Interviewer: The binder covers a mostly helical surface and an adjoining loop on nitrogen fixation nifHD1 region GlnB-like protein 2, from Methanosarcina barkeri.

The target is: MKEVTAVVRPNKMSVTKDALDKIGYRRMTAIPVLGKGKQRGISGELNFYIQPKLLAKRYSTGMKYIPKRLLSIVVNDEDVDQVIKTIIGVNQTAQIGDGKIFVESIDEVIRIRTGEKGELALK

The starting nanobody is: QLQLVESGGGLVQAGGSMRLSCAASGFSDDFNVGWHRQAPGKQRELVAKIFGGYLEYDDSVKGRFTISRDNTKNTVYLQMNSLKVEDTAVYYCAATEVRRGKLNIYWGQGTQVTVSS

Structure prediction before any mutation:
Amino acid sequence: MKEVTAVVRPNKMSVTKDALDKIGYRRMTAIPVLGKGKQRGISGELNFYIQPKLLAKRYSTGMKYIPKRLLSIVVNDEDVDQVIKTIIGVNQTAQIGDGKIFVESIDEVIRIRTGEKGELALK
Amino acid sequence: QLQLVESGGGLVQAGGSMRLSCAASGFSDDFNVGWHRQAPGKQRELVAKIFGGYLEYDDSVKGRFTISRDNTKNTVYLQMNSLKVEDTAVYYCAATEVRRGKLNIYWGQGTQVTVSS
Repeated sequence: MKEVTAVVRPNKMSVTKDALDKIGYRRMTAIPVLGKGKQRGISGELNFYIQPKLLAKRYSTGMKYIPKRLLSIVVNDEDVDQVIKTIIGVNQTAQIGDGKIFVESIDEVIRIRTGEKGELALK
Repeated sequence: QLQLVESGGGLVQAGGSMRLSCAASGFSDDFNVGWHRQAPGKQRELVAKIFGGYLEYDDSVKGRFTISRDNTKNTVYLQMNSLKVEDTAVYYCAATEVRRGKLNIYWGQGTQVTVSS
């Protein structure tokens, strides 16, 4: 099993979720985060309740952190390439800020409610 | 092996129409493909992309440009209508393929589109 973690643009989360759903992956974790990079960021501390107009108008110069979404999905090894292709297919623009995908091995998944392990816990 | 060949560029008057073609060979049936453009002195930018049923357009071309795919010919088209001088650029076809966790990006050679006033 692999964990696929992607850092994507906030405005791409809805289409990313929809695209992953179409290939059978409905269960994922998504978190608002700050990303540091070459893209210009927002001055000040980002929190979960930042208003969209503050993101769009006032902070084109300043600190180098930019709002992003982190998503995490655990998949079987044979599905990793399809999941990566899907995330890229809806997120890639070939511009700075497209984000990153991380792939890490997962030793075990356990459903807290039932104690089910592995693939049974992913359903 | 994997090749992208653009065609259909040239000179067109403002307000006119043009269709670009990108013939892809060696790619899988569901490959990720799009059109990018680079105007003189500017960074290359996404114009339109198609992946499965997902379509995306740059705001500057919405309503004027249409991307489509003919899977039987493994060809992607960019129909450009109501062309403006600002659309003058080299247009590139690009495709992305993932195999065994490795991402490869393939670019065509580019085709010049010149829109005259």

How are edits to the binder judged?

Designer: Every structure is computed, and every outcome comes from comparing modelled interfaces rather than from measurement.

Interviewer: Do p.Phe51Asn and p.Thr96His reduce affinity?

Designer: Yes, predicted affinity falls sharply. In CDR2, Phe51 rests against target Lys85, Thr86 and Gly89, while CDR3's Thr96 touches target Ile88 and hydrogen-bonds to Gln92. The variant has no reliable placement, so its contacts are unknown.

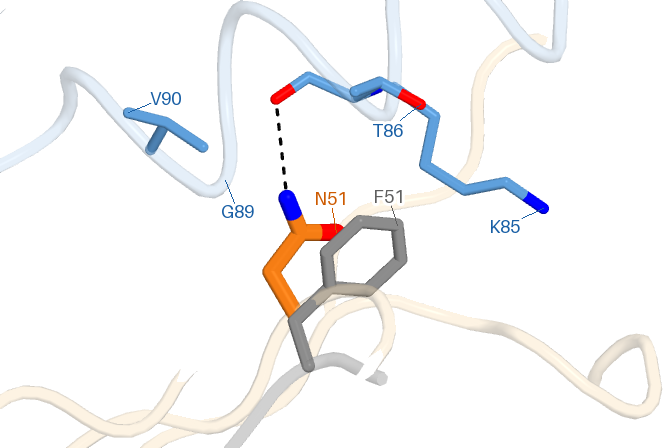
p.Phe51Asn near target Lys85, Thr86 and Gly89, with the old side chain gray, the new orange and target residues blue. Only one of the repeated predictions is pictured each time, with dashes for its possible hydrogen bonds; the text counts only contacts that most of the models share.

Interviewer: Before I order p.Tyr54Glu with p.Val98Phe, do they hurt binding?

Designer: Yes, modelled binding suffers badly. Tyr54 in CDR2 covers target Val15 and Val90, and Val98 in CDR3 meets target Asp81, Ile84 and Lys85. No dependable pose emerges; charge beside the valines or crowding at the helix could be responsible.

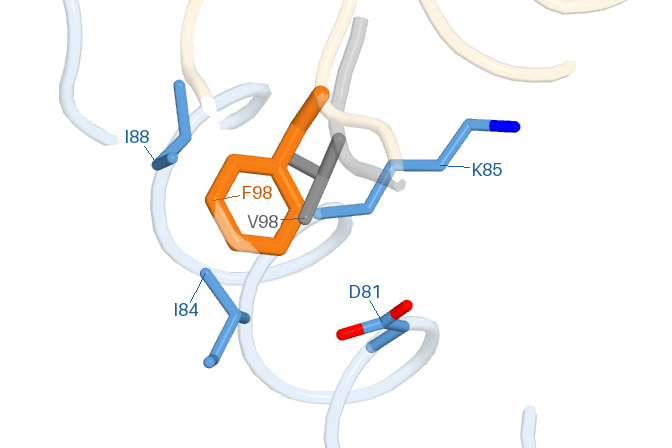
p.Val98Phe beside target Asp81, Ile84, Lys85 and Ile88.

Interviewer: With p.Phe51Tyr and p.Thr96Tyr, would the binder hold more firmly?

Designer: No, far less firmly, by prediction, and again its placement is uncertain. Both original side chains lie against the target helix, which may leave little room for larger ones.

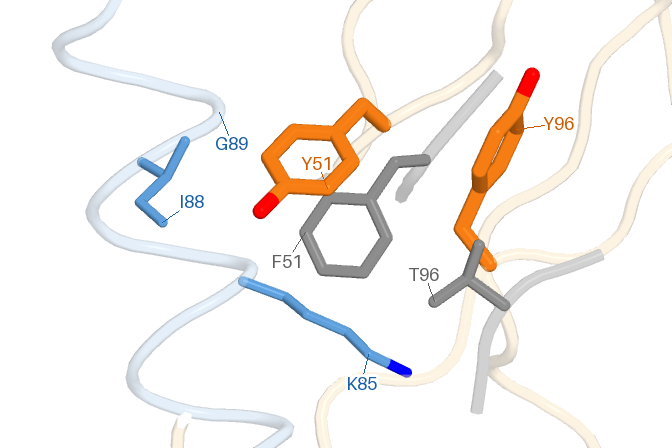
p.Phe51Tyr and p.Thr96Tyr near target Lys85, Ile88 and Gly89, with the old binder overlaid on the new pose.

Interviewer: Does p.Gly53Asp lower affinity?

Designer: No, predicted affinity rises, making this the best design so far. Neither residue at this CDR2 position keeps a target contact, so the effect may be indirect. Binder Asn32 and Tyr54 gain hydrogen bonds to target Gln92 and Lys12, respectively.

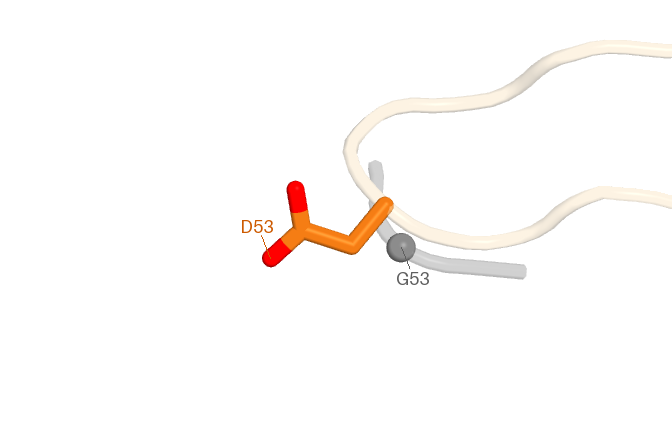
p.Gly53Asp, with no target residue close enough to draw.

Interviewer: Would adding p.Glu56Gln and p.Leu103Phe hurt binding?

Designer: Yes, computed binding suffers. Glu56 in CDR2 forms a salt bridge with target Lys12, whereas neutral glutamine lies against target Thr93. CDR3 position 103 touches target Ile88 either way, so the lost charge pair is a plausible cause.

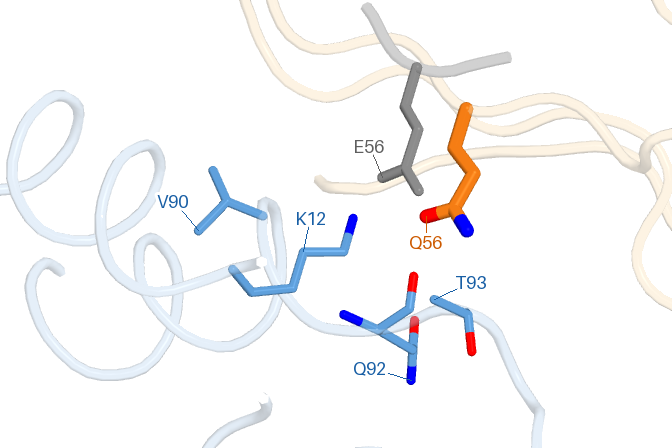
p.Glu56Gln near target Lys12 and Thr93.

Interviewer: Would p.Arg100Asn with p.Leu103Val give a firmer hold?

Designer: Yes, a firmer one is predicted, and both CDR3 edits carry forward. Position 100 keeps its backbone hydrogen bond to target Asp81, and the smaller valine still reaches target Ile88. These unchanged contacts don't explain the gain.

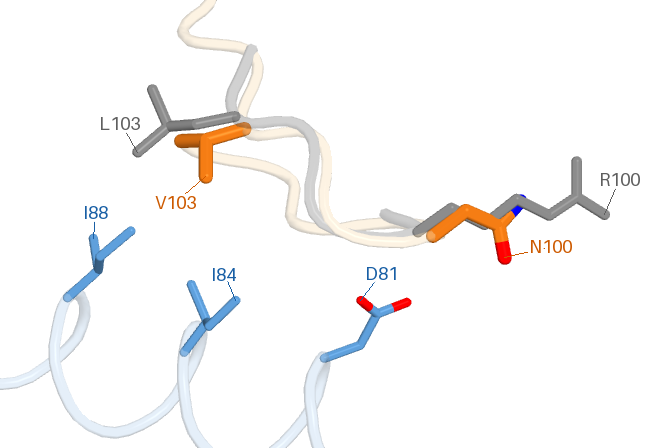
p.Leu103Val and p.Arg100Asn beside target Asp81, Ile84 and Ile88.

Interviewer: Do p.Lys49Tyr and p.Glu56Trp reduce affinity?

Designer: Yes, expected affinity drops steeply. Lys49 in CDR2 donates hydrogen bonds to the target backbone at Gly89 and Gln92; tyrosine instead leans on Gly89 and Val90. Tryptophan trades the salt bridge to target Lys12 for contact with Val15. The pose shifts, suggesting that those polar links help position the binder.

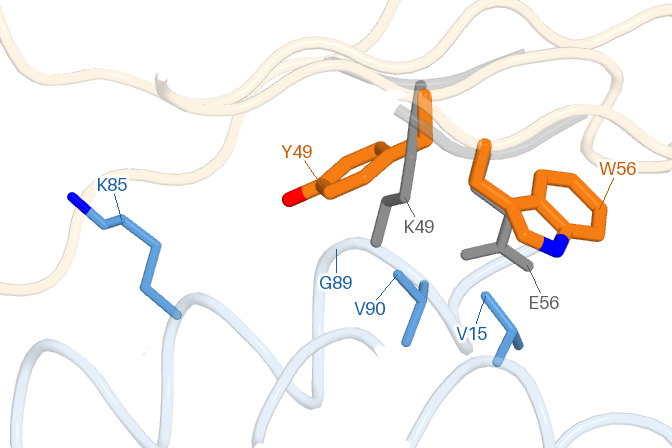
p.Lys49Tyr and p.Glu56Trp near target Val15, Gly89 and Val90, with the old binder overlaid on the new pose.

Interviewer: If I order p.Asn100Ser with p.Ile105Met, does binding suffer?

Designer: No, the pair is predicted to be essentially neutral, and isn't kept. Serine preserves the backbone bond to target Asp81. CDR3's Ile105 only grazes target Gln92, while methionine settles against Gln92 and Ala94. Binder Asp30 loses its salt bridge to target Lys85, perhaps offsetting that.

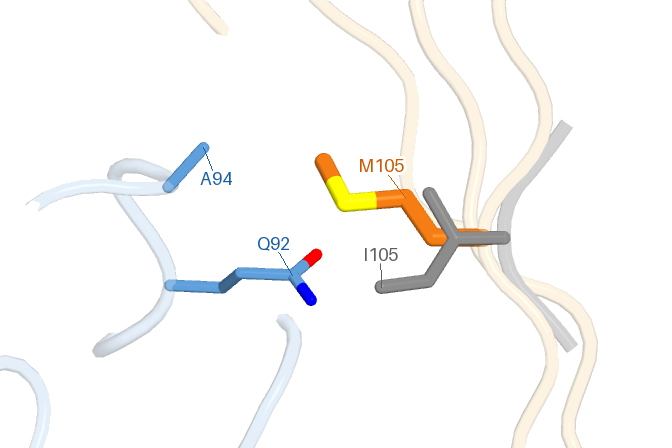
p.Ile105Met beside target Gln92 and Ala94.

Interviewer: Would p.Phe51Leu and p.Val103Phe tighten the grip?

Designer: No, the modelled grip is much weaker. Leucine retains target Thr86 and Gly89 but misses Lys85, which the ring reaches. Position 103 still meets target Ile88. Lost ring coverage may matter, though neither edit is isolated.

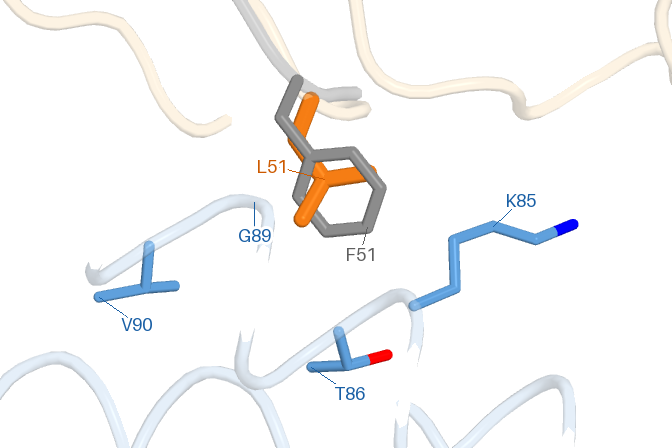
p.Phe51Leu near target Lys85, Thr86 and Gly89.

Interviewer: Do p.Asn32Thr and p.Ile105Asp lower affinity?

Designer: Yes, predicted affinity decreases. In CDR1, threonine stays against target Gly89 but lacks asparagine's hydrogen bond to Gln92. Aspartate, like isoleucine, only skims that glutamine. Binder framework residue Trp107 also loses touch with target Ala94.

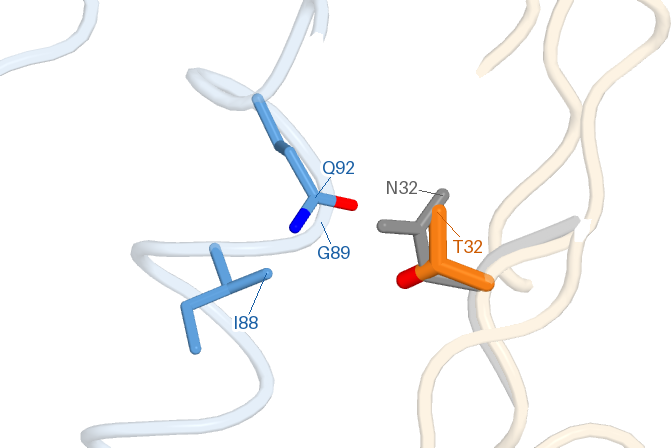
p.Asn32Thr near target Ile88, Gly89 and Gln92.

Interviewer: Before p.Lys49Gln goes on the order sheet, does it hurt?

Designer: Yes, computed binding weakens. Glutamine keeps the hydrogen bond to target Gln92's backbone but loses the one to Gly89. This lone edit suggests that lysine's long, positively charged side chain suits the carbonyls near the helix end.

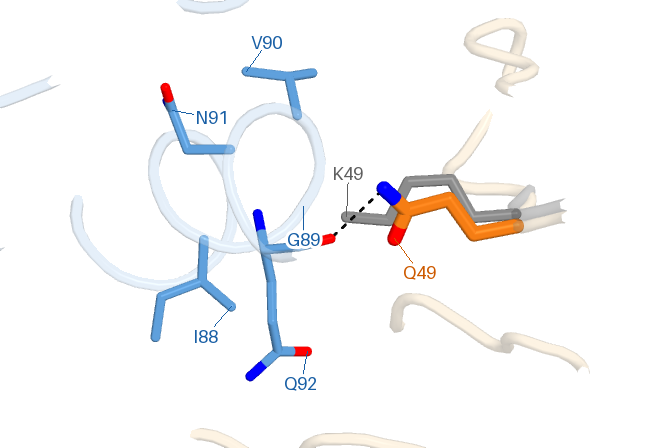
p.Lys49Gln beside target Gly89, Val90 and Gln92.

Interviewer: With p.Asp30Trp and p.Glu56Tyr, would it hold more firmly?

Designer: No, far less firmly in the prediction. CDR1's Asp30 pairs with target Lys85, and binder Glu56 with target Lys12. Tryptophan finds no lasting contact, and tyrosine merely brushes Lys12. Binder Asp29 takes over the Lys85 bridge, which casts more suspicion on losing Glu56.

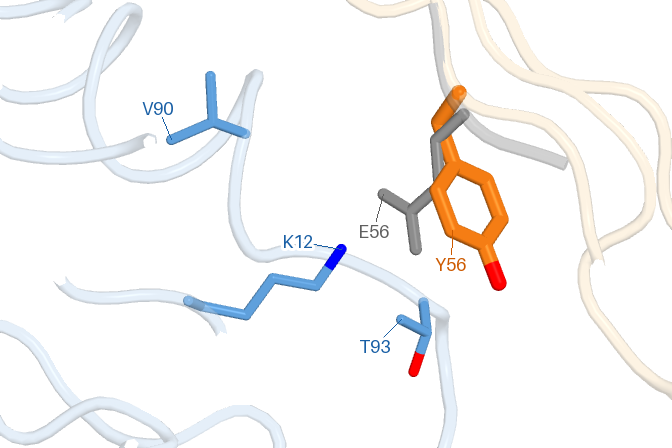
p.Glu56Tyr near target Lys12, Val90 and Thr93.

Interviewer: Do p.Asp30Tyr and p.Asn32Ser reduce affinity?

Designer: No, predicted affinity seems steady, and the best design so far stands. Tyrosine touches target Lys85 without the salt bridge. Serine loses the bond to target Gln92 and hardly reaches Gly89. Those two polar links therefore look dispensable here.

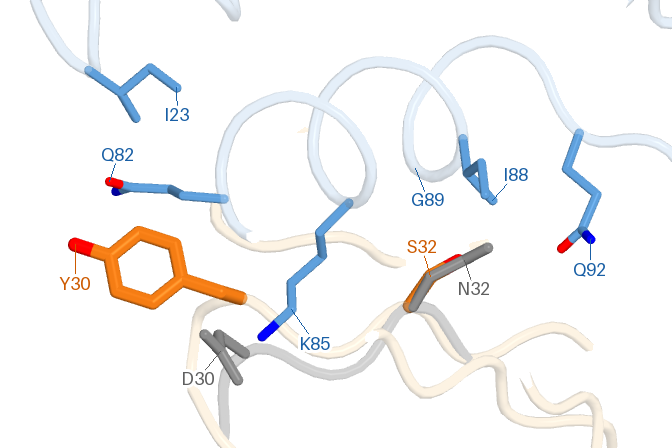
p.Asp30Tyr and p.Asn32Ser near target Lys85, Gly89 and Gln92.

Interviewer: Would ordering p.Asn100Arg with p.Ile105Asp cost any binding?

Designer: Yes, modelled binding suffers. The backbone bond to target Asp81 persists, and position 105 remains at the fringe of target Gln92. Both variants carrying Asp105 fare worse and separate binder Trp107 from target Ala94, so a charge there may be unwelcome.

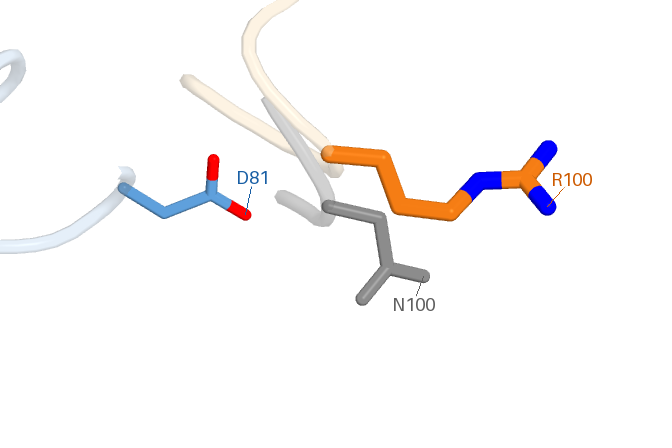
p.Asn100Arg beside target Asp81.

Interviewer: Would p.Asp30Gln and p.Tyr54Trp strengthen the hold?

Designer: No, it is expected to loosen. Glutamine gives up the salt bridge to target Lys85. Tryptophan keeps target Val15 and Val90 and adds Asp18 and Ala19, but loses tyrosine's hydrogen bond to Lys12. Broader coverage apparently doesn't compensate.

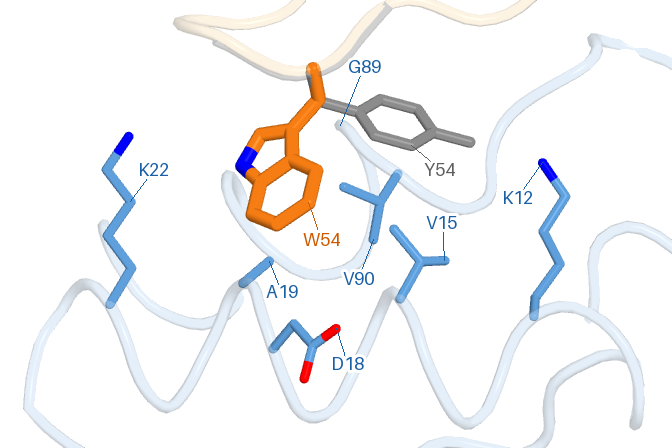
p.Tyr54Trp among target Lys12, Val15, Asp18, Ala19 and Val90.

Interviewer: Do p.Lys49His and p.Val103Met lower affinity?

Designer: Yes, computed affinity declines. Histidine rests on target Gly89 without lysine's hydrogen bonds to the backbone, while methionine keeps valine's contact with target Ile88. The missing bonds are the likelier cause, consistent with the other Lys49 replacements.

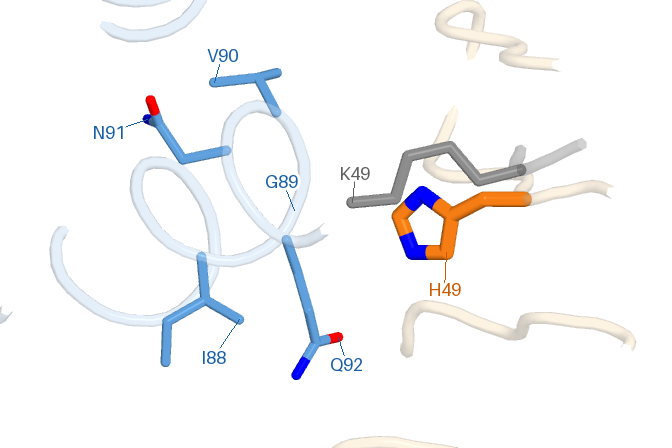
p.Lys49His near target Gly89, Val90 and Gln92.

Interviewer: Before I order p.Asn32Ile with p.Asn100Arg, do they hurt binding?

Designer: No, they are predicted to help, and both are kept. Isoleucine gives up the hydrogen bond to target Gln92 but spreads across Lys85, Ile88 and Gly89. Arginine retains the backbone bond to target Asp81. Added nonpolar contact is a reasonable explanation, though the edits come together.

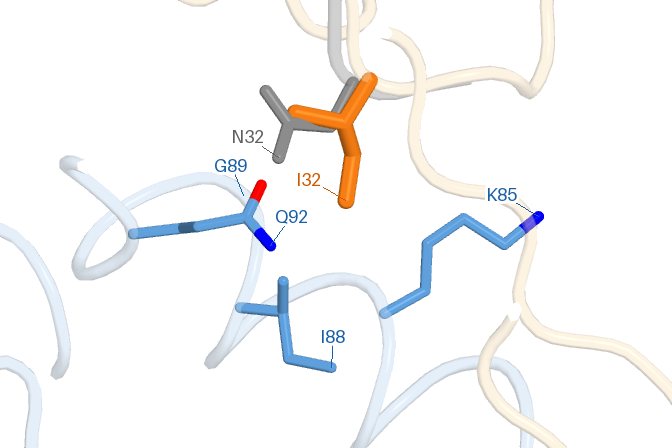
p.Asn32Ile beside target Lys85, Ile88, Gly89 and Gln92.

Interviewer: Which design is best overall?

Designer: That last variant, whose net edits are p.Asn32Ile, p.Gly53Asp and p.Leu103Val. Its predicted binding is far better than the starting design's, with moderate confidence in the interface.

Its sequence is: QLQLVESGGGLVQAGGSMRLSCAASGFSDDFIVGWHRQAPGKQRELVAKIFGDYLEYDDSVKGRFTISRDNTKNTVYLQMNSLKVEDTAVYYCAATEVRRGKVNIYWGQGTQVTVSS

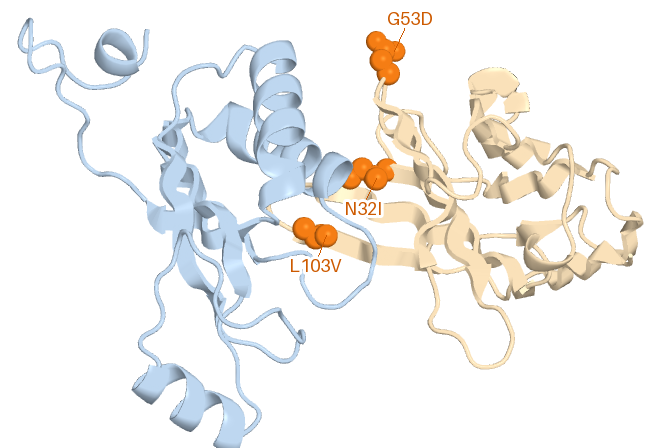
The final complex, with the target pale blue, the binder pale orange and side chains differing from the start as orange spheres.

Interviewer: What does this target want from a binder?

Designer: The predictions favor nonpolar coverage of the target helix from Ile84 to Val90, supplied by binder Ile32, Phe51, Tyr54, Val98 and Val103. They also favor binder Lys49 bonding to the target backbone, Glu56 pairing with target Lys12, and small, polar Thr96 beside target Gln92. Binder Asp53 helps without steady contact, while position 100 bonds through its backbone and accepts several side chains.

They argue against replacing binder Lys49, Phe51 or Glu56, putting bulky rings at 96, 98 or 103, or placing aspartate at 105. Of those warnings, only the one about Lys49 rests on an isolated edit; the others are inferred from pairs.